A lysine on one strand of the target, an antibiotic biosynthesis monooxygenase from an uncultured delta proteobacterium, met the starting nanobody through its charge, its backbone and side-chain packing. All structures and binding outcomes described here were computed, and none was checked by experiment.

Target sequence: MLAVSVLIEVYPEFIEQFMKAALRHANNTCAKEEGCLGFAVHRHENDPNRFFFYETYRSRKDFDDVHKVAPYLAEYNTLTAPWTKSKEILVWDGVSPDQKT

Starting nanobody: QVQLVESGGGSVQAGGSLRLSCAASGYTSSISTLGWFRQAPGKEREGVAALFLSVGSTYYADSVKGRFTVSLDNAKNTVYLQMNSLKPEDTALYYCAAEVERRRGRRSVIYHYYWGQGTQVTVSA

Predicted structure:
Amino acid sequence: MLAVSVLIEVYPEFIEQFMKAALRHANNTCAKEEGCLGFAVHRHENDPNRFFFYETYRSRKDFDDVHKVAPYLAEYNTLTAPWTKSKEILVWDGVSPDQKT
Amino acid sequence: QVQLVESGGGSVQAGGSLRLSCAASGYTSSISTLGWFRQAPGKEREGVAALFLSVGSTYYADSVKGRFTVSLDNAKNTVYLQMNSLKPEDTALYYCAAEVERRRGRRSVIYHYYWGQGTQVTVSA
Repeated sequence: MLAVSVLIEVYPEFIEQFMKAALRHANNTCAKEEGCLGFAVHRHENDPNRFFFYETYRSRKDFDDVHKVAPYLAEYNTLTAPWTKSKEILVWDGVSPDQKT
Repeated sequence: QVQLVESGGGSVQAGGSLRLSCAASGYTSSISTLGWFRQAPGKEREGVAALFLSVGSTYYADSVKGRFTVSLDNAKNTVYLQMNSLKPEDTALYYCAAEVERRRGRRSVIYHYYWGQGTQVTVSA
């Protein structure tokens, strides 16, 4: 199991458009990718400009070879780029528990 | 830092062609995405075409597929947008954009976005 965390800061005037696009992207990813085990969208408790995505994939191959090359990811990234001040991506190996068997 | 300079805009009749250029300078080895965006009067800025360099893929908006081609000259750090069969609805201010990745710690990649000043494209009927 692979986990991916994404921290995003958006410009204030685009918060609502971004949140709508992010929710749509999360649903789309797991609907289209068998290797997407979860895609959770969070907003920072105090800073409305900041979002946190927690994504889980069956394997590194499912992330690198399926998700990262998907045309709808490219579409989502292109749509949201003008709204995004910055983003930080971390990749994590699943150590334990590997529960969702 | 990355600096982006667009050129090649102008006026053309419908059916014509233009080639936009965007020269990138600075920390260009860290660029992960290069792309073109446009903003027509009274509309939001929208993506037109992009090169996702790390995965080797391209993006085109549906409205420009088959008419526009994005390409990169690595030796010159210059991205191009070849615009063919231009229509009046392609009239907009065209921006070059770069997504720059920077390492932070051993497992973190931070992305920042850089934008050019824009070049005007006007297509008359």

Numbering runs sequentially along each chain, without an antibody scheme. That lysine, target Lys87, formed a salt bridge with binder Glu99. In the same CDR3 loop, binder Tyr111 and Val109 made backbone hydrogen bonds to target Lys87 and Ile89, respectively. The binder's CDR2 and framework covered a neighbouring helical region, from target Lys68 to Pro82.

## Positions 59, 104 and 108

With Tyr59His, Arg104His and Ser108Tyr swapped in, the nanobody became a weaker predicted binder and was set aside. In the parent sequence, CDR2 Tyr59 lay against target Ala74, Glu75 and Thr78, while CDR3 Arg104 and Ser108 held target Glu88 by a salt bridge and a hydrogen bond. The mutant could not be placed reliably, leaving the fate of those contacts unknown.

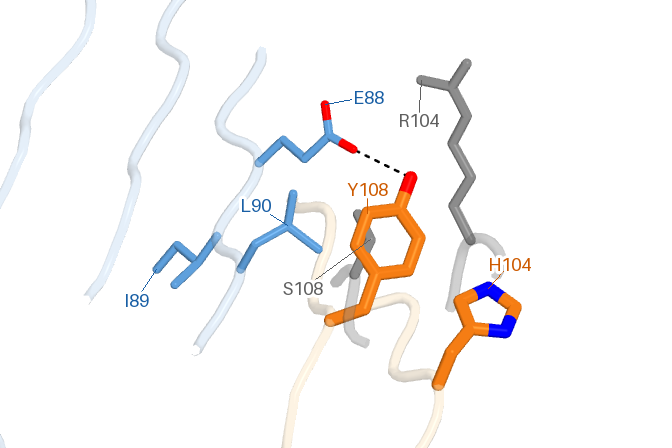
Ser108Tyr and Arg104His beside target Glu88, Ile89 and Leu90, with old side chains gray, new ones orange and target residues blue. Dashes in these pictures mark polar contacts in a single prediction; the text goes by what most predictions agree on, which may be fewer bonds.

## Positions 104, 109 and 113

The next mutant combined Arg104His, Val109Phe and Tyr113Lys in CDR3. It was predicted to bind far more weakly than the parent sequence. Binder Tyr113 had rested on target Ala81 and Thr84 and hydrogen-bonded to Lys87. A lysine there might repel target Lys87, but no dependable binding arrangement emerged to separate the three changes.

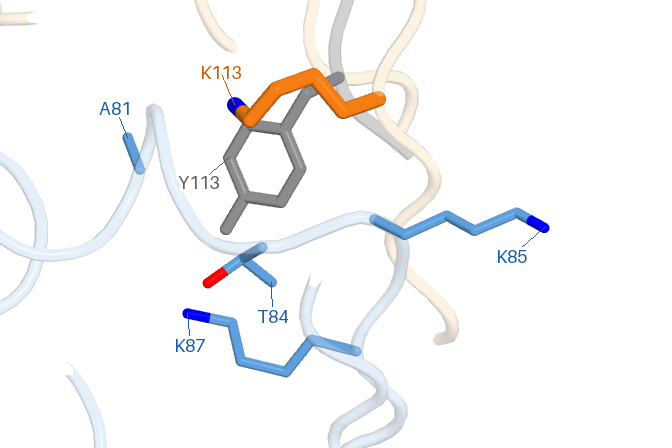
Tyr113Lys near target Ala81, Thr84, Lys85 and Lys87.

## Position 101

Modelling estimated that Glu101Ser boosted binding, and this mutant became the parent sequence. Neither side chain at this CDR3 position kept a stable contact with the target, so the interface did not explain the gain. An indirect effect on the loop's shape or charge was possible.

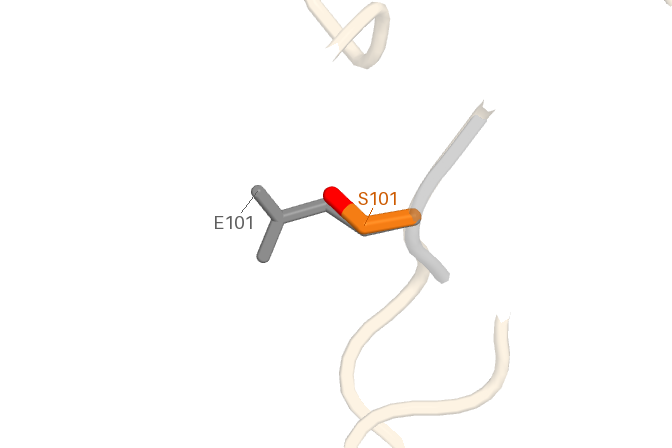
Glu101Ser, with no target residue close enough to draw.

## Positions 52 and 110

Swapping in Phe52Gln and Ile110Arg gave a much weaker predicted binder, which was dropped. CDR2 Phe52 had packed against target Ala74 and Asn77, which glutamine only grazed. In CDR3, arginine kept isoleucine's packing on target Glu88, adding a salt bridge to it and a hydrogen bond to target Ser86. Such polar contacts may not repay the cost of shedding water, although neither change was tested alone.

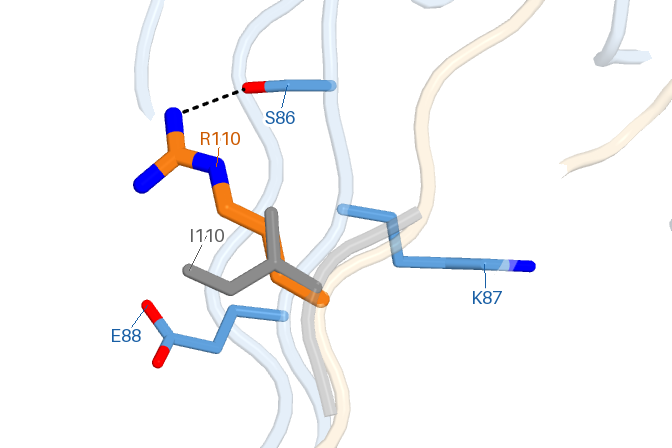
Ile110Arg beside target Ser86, Lys87 and Glu88.

## Positions 106 and 107

Arg106Phe and Arg107Gly were evaluated together. The mutant was predicted to bind far more strongly and became the parent sequence. Both CDR3 arginines had only brushed target Leu90, as did their replacements, and Arg107 had already lost its starting salt bridge to target Asp93. Binder Tyr113 also came away from target Thr84. With no new contact to explain the gain, reduced crowding of positive charges or glycine's backbone freedom may have helped.

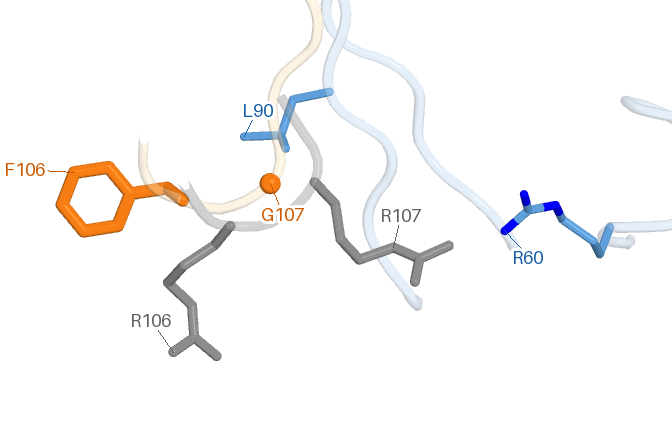
Arg107Gly and Arg106Phe with target Arg60 and Leu90.

## Positions 59 and 108

By the model's estimate, Tyr59His with Ser108Gln greatly diminished binding, and neither was kept. Histidine still lay on target Glu75 and Thr78 but lost Ala74. Glutamine preserved serine's hydrogen bond to target Glu88 and its packing on Glu88 and Leu90. Elsewhere, binder His112 left target Ser86, while binder Tyr113 regained target Thr84. Reduced helix coverage or a shifted CDR3 could have been responsible.

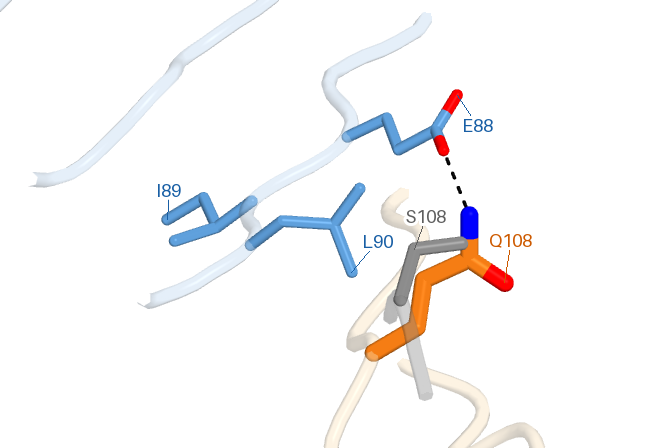
Ser108Gln beside target Glu88, Ile89 and Leu90.

## Position 109

With Val109Thr in place, predicted binding ended up much like that of the parent sequence, which was retained. The backbone hydrogen bond to target Ile89 survived. Threonine shares valine's branched, strand-friendly shape, which probably sufficed for a contact made through the main chain.

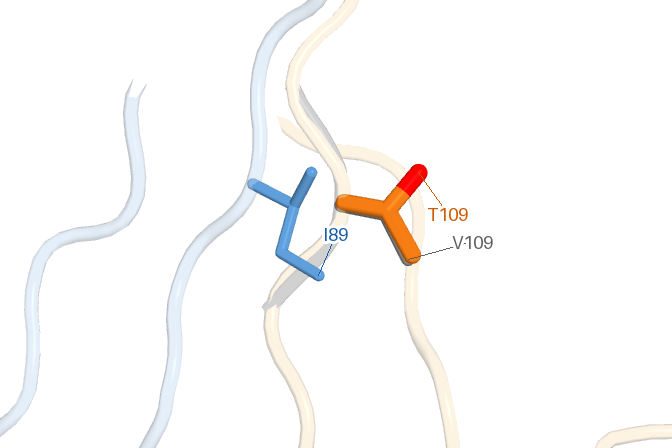
Val109Thr next to target Ile89.

## Positions 55 and 110

Another mutant carried Val55Tyr and Ile110Leu. It was expected to bind about as strongly as the parent sequence and was not adopted. In CDR2, tyrosine rested on target Lys68 as valine had, finding no further partner. Leucine traded isoleucine's packing on target Glu88 for glancing contact with Ser86, Lys87 and Glu88. Both changes seemed tolerated, unless opposing effects cancelled.

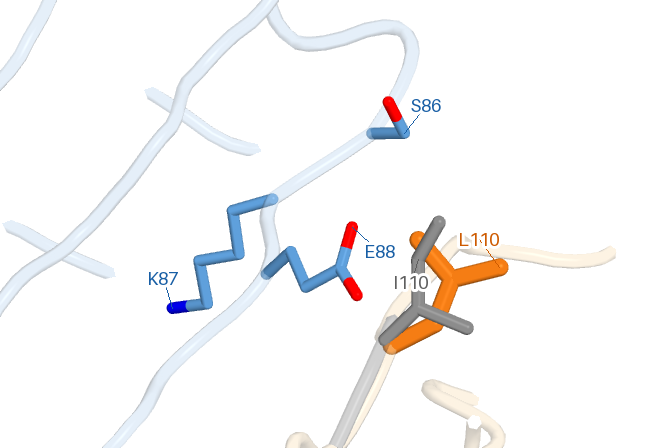
Ile110Leu alongside target Ser86, Lys87 and Glu88.

## Positions 106 and 107 again

The calculations indicated that Phe106Tyr with Gly107Arg diminished binding, so the parent sequence stood. Tyrosine, like phenylalanine, skimmed target Leu90. The restored arginine formed a salt bridge with target Asp93 but also approached target Arg60. Repulsion between those arginines may have outweighed both the bridge and binder Tyr113's renewed contacts with target Thr84 and Lys87, though the change at 106 could also have contributed.

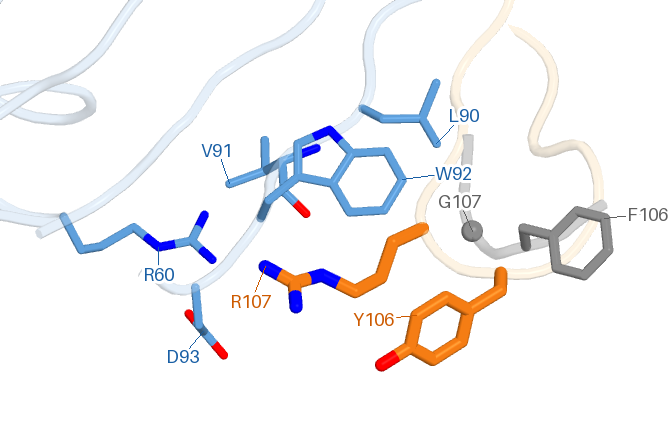
Gly107Arg and Phe106Tyr near target Arg60, Leu90 and Asp93.

## Positions 99 and 109

Introducing Glu99Tyr and Val109Met left a far weaker binder in the model, and both were discarded. Tyrosine replaced the salt bridge to target Lys87 with a hydrogen bond, while methionine kept the backbone bond to target Ile89. Binder Tyr59 also slipped off target Ala74. Losing the charge pair was a plausible cause, but so was losing valine's strand preference.

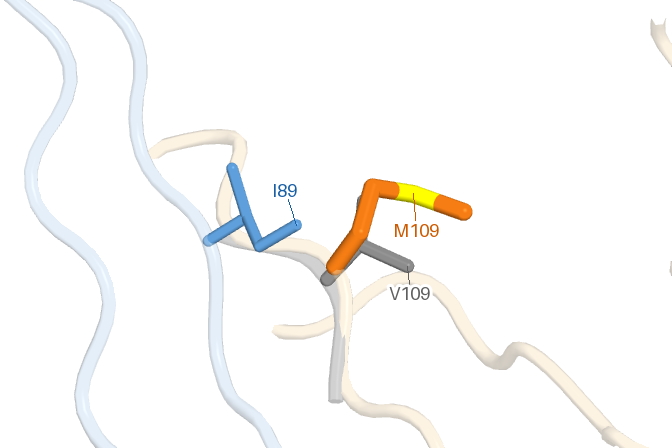
Val109Met next to target Ile89.

## Positions 104, 112 and 113

Arg104Gly, His112Lys and Tyr113Thr were tried together in CDR3. This mutant was predicted to bind more strongly and became the parent sequence. Arg104 by then only grazed target Glu88, as did glycine, and lysine took over histidine's packing on target Ser86. Threonine gave up tyrosine's contact with target Ala81, and framework Arg45 left target Pro82. These losses did not explain the gain, but suggested that both contacts were dispensable.

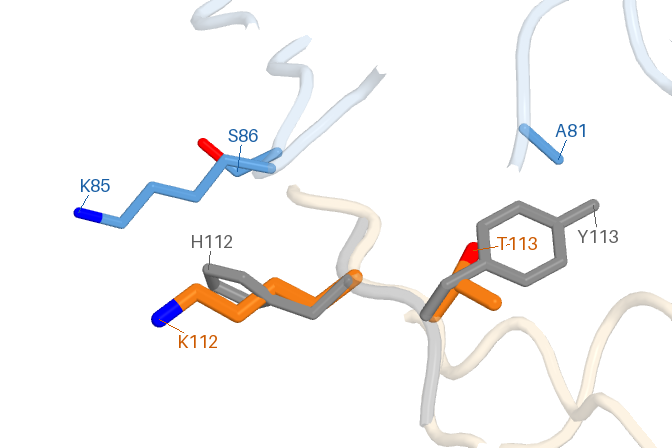
His112Lys and Tyr113Thr with target Ala81, Lys85 and Ser86.

## Position 111

Tyr111Val was estimated to reduce binding and was not kept. Valine maintained the backbone bond and packing with target Lys87, but could not reach target Ile89 as the ring had. Binder Glu99 also lost its salt bridge to that lysine. The aromatic ring probably mattered because it spanned two side chains on the same face of the strand.

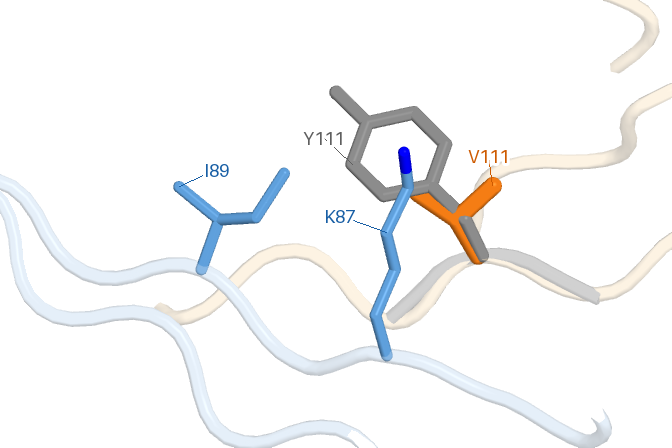
Tyr111Val against target Lys87 and Ile89.

## Positions 52, 106 and 108

With Phe52Tyr, Phe106Ile and Ser108Thr, the nanobody ended up a far weaker predicted binder and was set aside. Tyr52 added hydrogen bonds to target Ala74 and Thr78, and position 106 stayed at the fringe of target Leu90. Thr108 lost serine's hydrogen bond to target Glu88 and most of its packing. Binder Lys112 left target Ser86, while binder Arg45 regained target Pro82. Loosening along the strand may have outweighed the additions in the helical region.

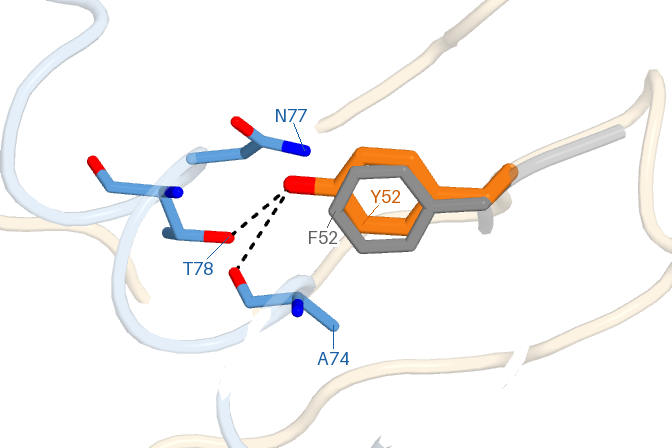
Phe52Tyr beside target Ala74, Asn77 and Thr78.

## Position 108

Ser108Asn was evaluated alone. Its computed binding was weaker than that of the parent sequence, so serine stayed. Asparagine still hydrogen-bonded to target Glu88 and touched Leu90, but no longer packed on Glu88, and binder Lys112 lost target Ser86. A hydrogen bond alone was apparently insufficient, and serine's small size may have let the loop sit closer.

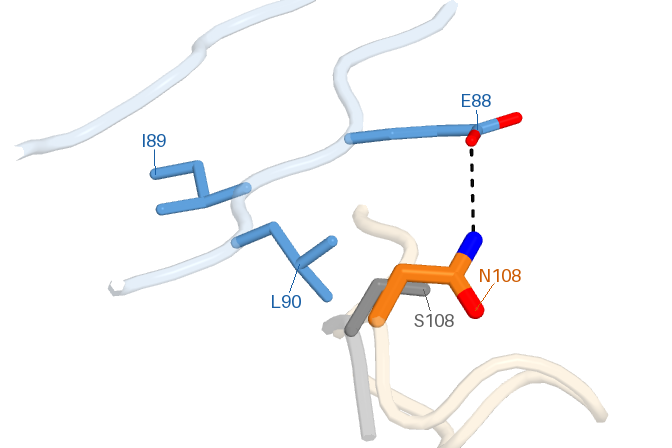
Ser108Asn with target Glu88, Ile89 and Leu90.

## Positions 108, 109 and 111

Modelling suggested that Ser108Tyr, Val109Ile and Tyr111Leu together sharply diminished binding, and none was carried forward. The original residues had lined target Lys87 through Leu90, but the mutant's placement was too uncertain to read contacts. The result agreed with the earlier sensitivity of binder positions 108 and 111 without isolating either.

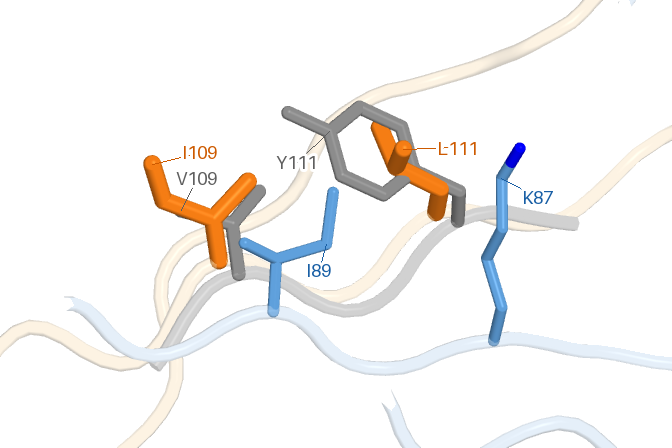
Tyr111Leu and Val109Ile near target Lys87 and Ile89.

## Position 52

Swapping in Phe52Asn left predicted binding about level with the parent sequence, which stayed in place. The ring's packing on target Ala74 and Asn77 disappeared, and binder Val55 moved from target Lys68 to Val69. The ring thus seemed dispensable, making its loss alone an unlikely explanation for the earlier drop with Phe52Gln and Ile110Arg.

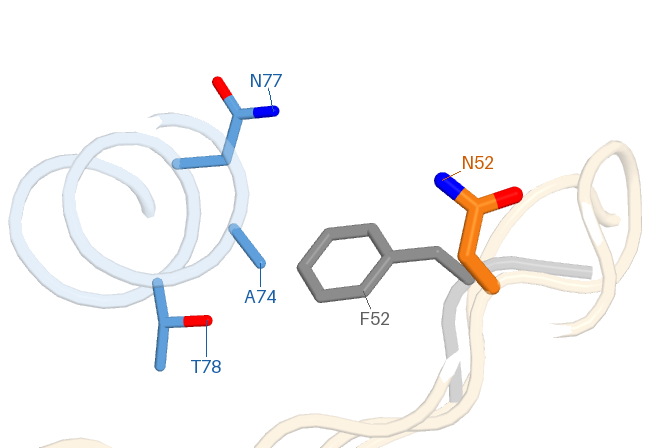
Phe52Asn near target Ala74, Asn77 and Thr78.

## Positions 107, 108 and 112

Gly107Leu, Ser108Gly and Lys112Ile were assessed as one mutant. It was expected to bind more weakly and was dropped. Leucine found no lasting partner where glycine had brushed target Leu90. Gly108 lacked the hydroxyl that had bonded to target Glu88, and Ile112 only skimmed target Lys85 and Ser86. A looser fit along the strand was a likely cause, with each change's share unknown.

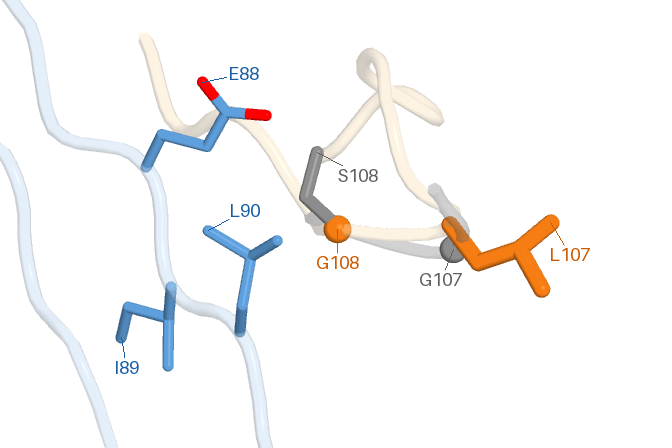
Ser108Gly and Gly107Leu beside target Glu88, Ile89 and Leu90.

## Positions 59, 105 and 110

The model estimated that Tyr59Thr, Gly105Asn and Ile110Thr greatly reduced binding, so the parent sequence was kept. Thr59 exchanged tyrosine's broad packing on target Ala74, Glu75 and Thr78 for a hydrogen bond to Thr78. The two CDR3 changes left their contacts around target Glu88 much as before. Binder Val55 and Lys112 lost their packing, while framework Glu44 and Arg45 met target Gln17 and Pro82. The nanobody may have tilted, possibly for want of the ring.

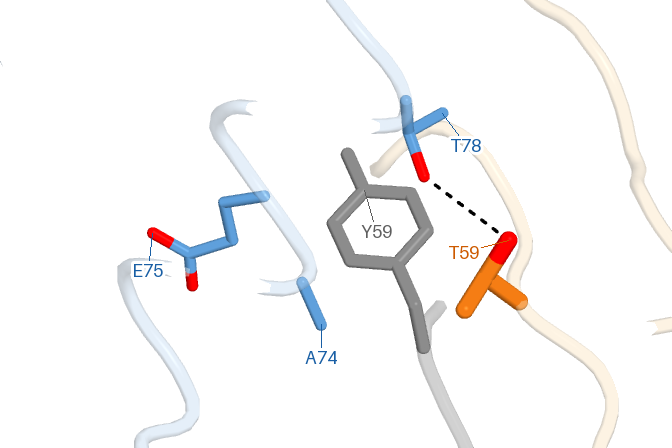
Tyr59Thr against target Ala74, Glu75 and Thr78.

## Position 111 again

Putting in Tyr111Ala produced a weaker predicted binder, and tyrosine stayed. Like valine, alanine kept the backbone bond and packing with target Lys87 but lost target Ile89. This time binder Glu99 kept its salt bridge, pointing to the missing hydrophobic contact as the shared cause.

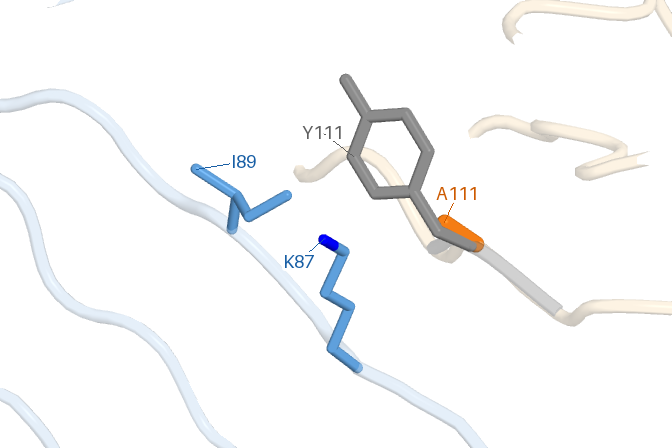
Tyr111Ala against target Lys87 and Ile89.

## The resulting design

The best design carried Glu101Ser, Arg104Gly, Arg106Phe, Arg107Gly, His112Lys and Tyr113Thr, all in CDR3. It was predicted to bind far more strongly than the start, with a confidently modelled interface.

Final sequence: QVQLVESGGGSVQAGGSLRLSCAASGYTSSISTLGWFRQAPGKEREGVAALFLSVGSTYYADSVKGRFTVSLDNAKNTVYLQMNSLKPEDTALYYCAAEVSRRGGFGSVIYKTYWGQGTQVTVSA

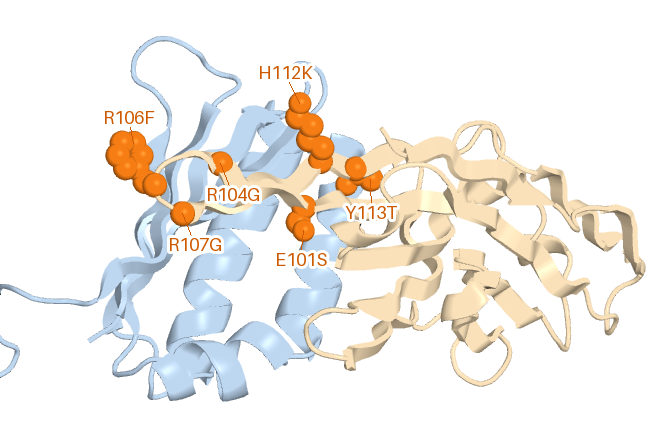
The whole final complex, with the target pale blue, the binder pale orange and side chains that differ from the start as orange spheres.

## What the predictions favored

Along the target strand, the predictions favored an aromatic residue at binder position 111 spanning target Lys87 and Ile89, and a small serine at 108 bonding to target Glu88. Single changes supported both. Valine or threonine served at binder position 109. Combined changes gave less direct support for an acidic residue at 99 facing target Lys87, contact from 112 to target Ser86, and tyrosine at 59 across the helix. Framework Phe37 and Trp115 covered the area around target Pro82 but were never varied.

The predicted gains came without new contacts, and favored a less charged stretch from binder position 101 to 107. Positions 52 and 55 appeared to allow some latitude. The models argued against shrinking binder Tyr111 or enlarging Ser108 and, more tentatively, against arginine at 107 or 110. Added salt bridges and hydrogen bonds were, on their own, a poor guide to predicted binding.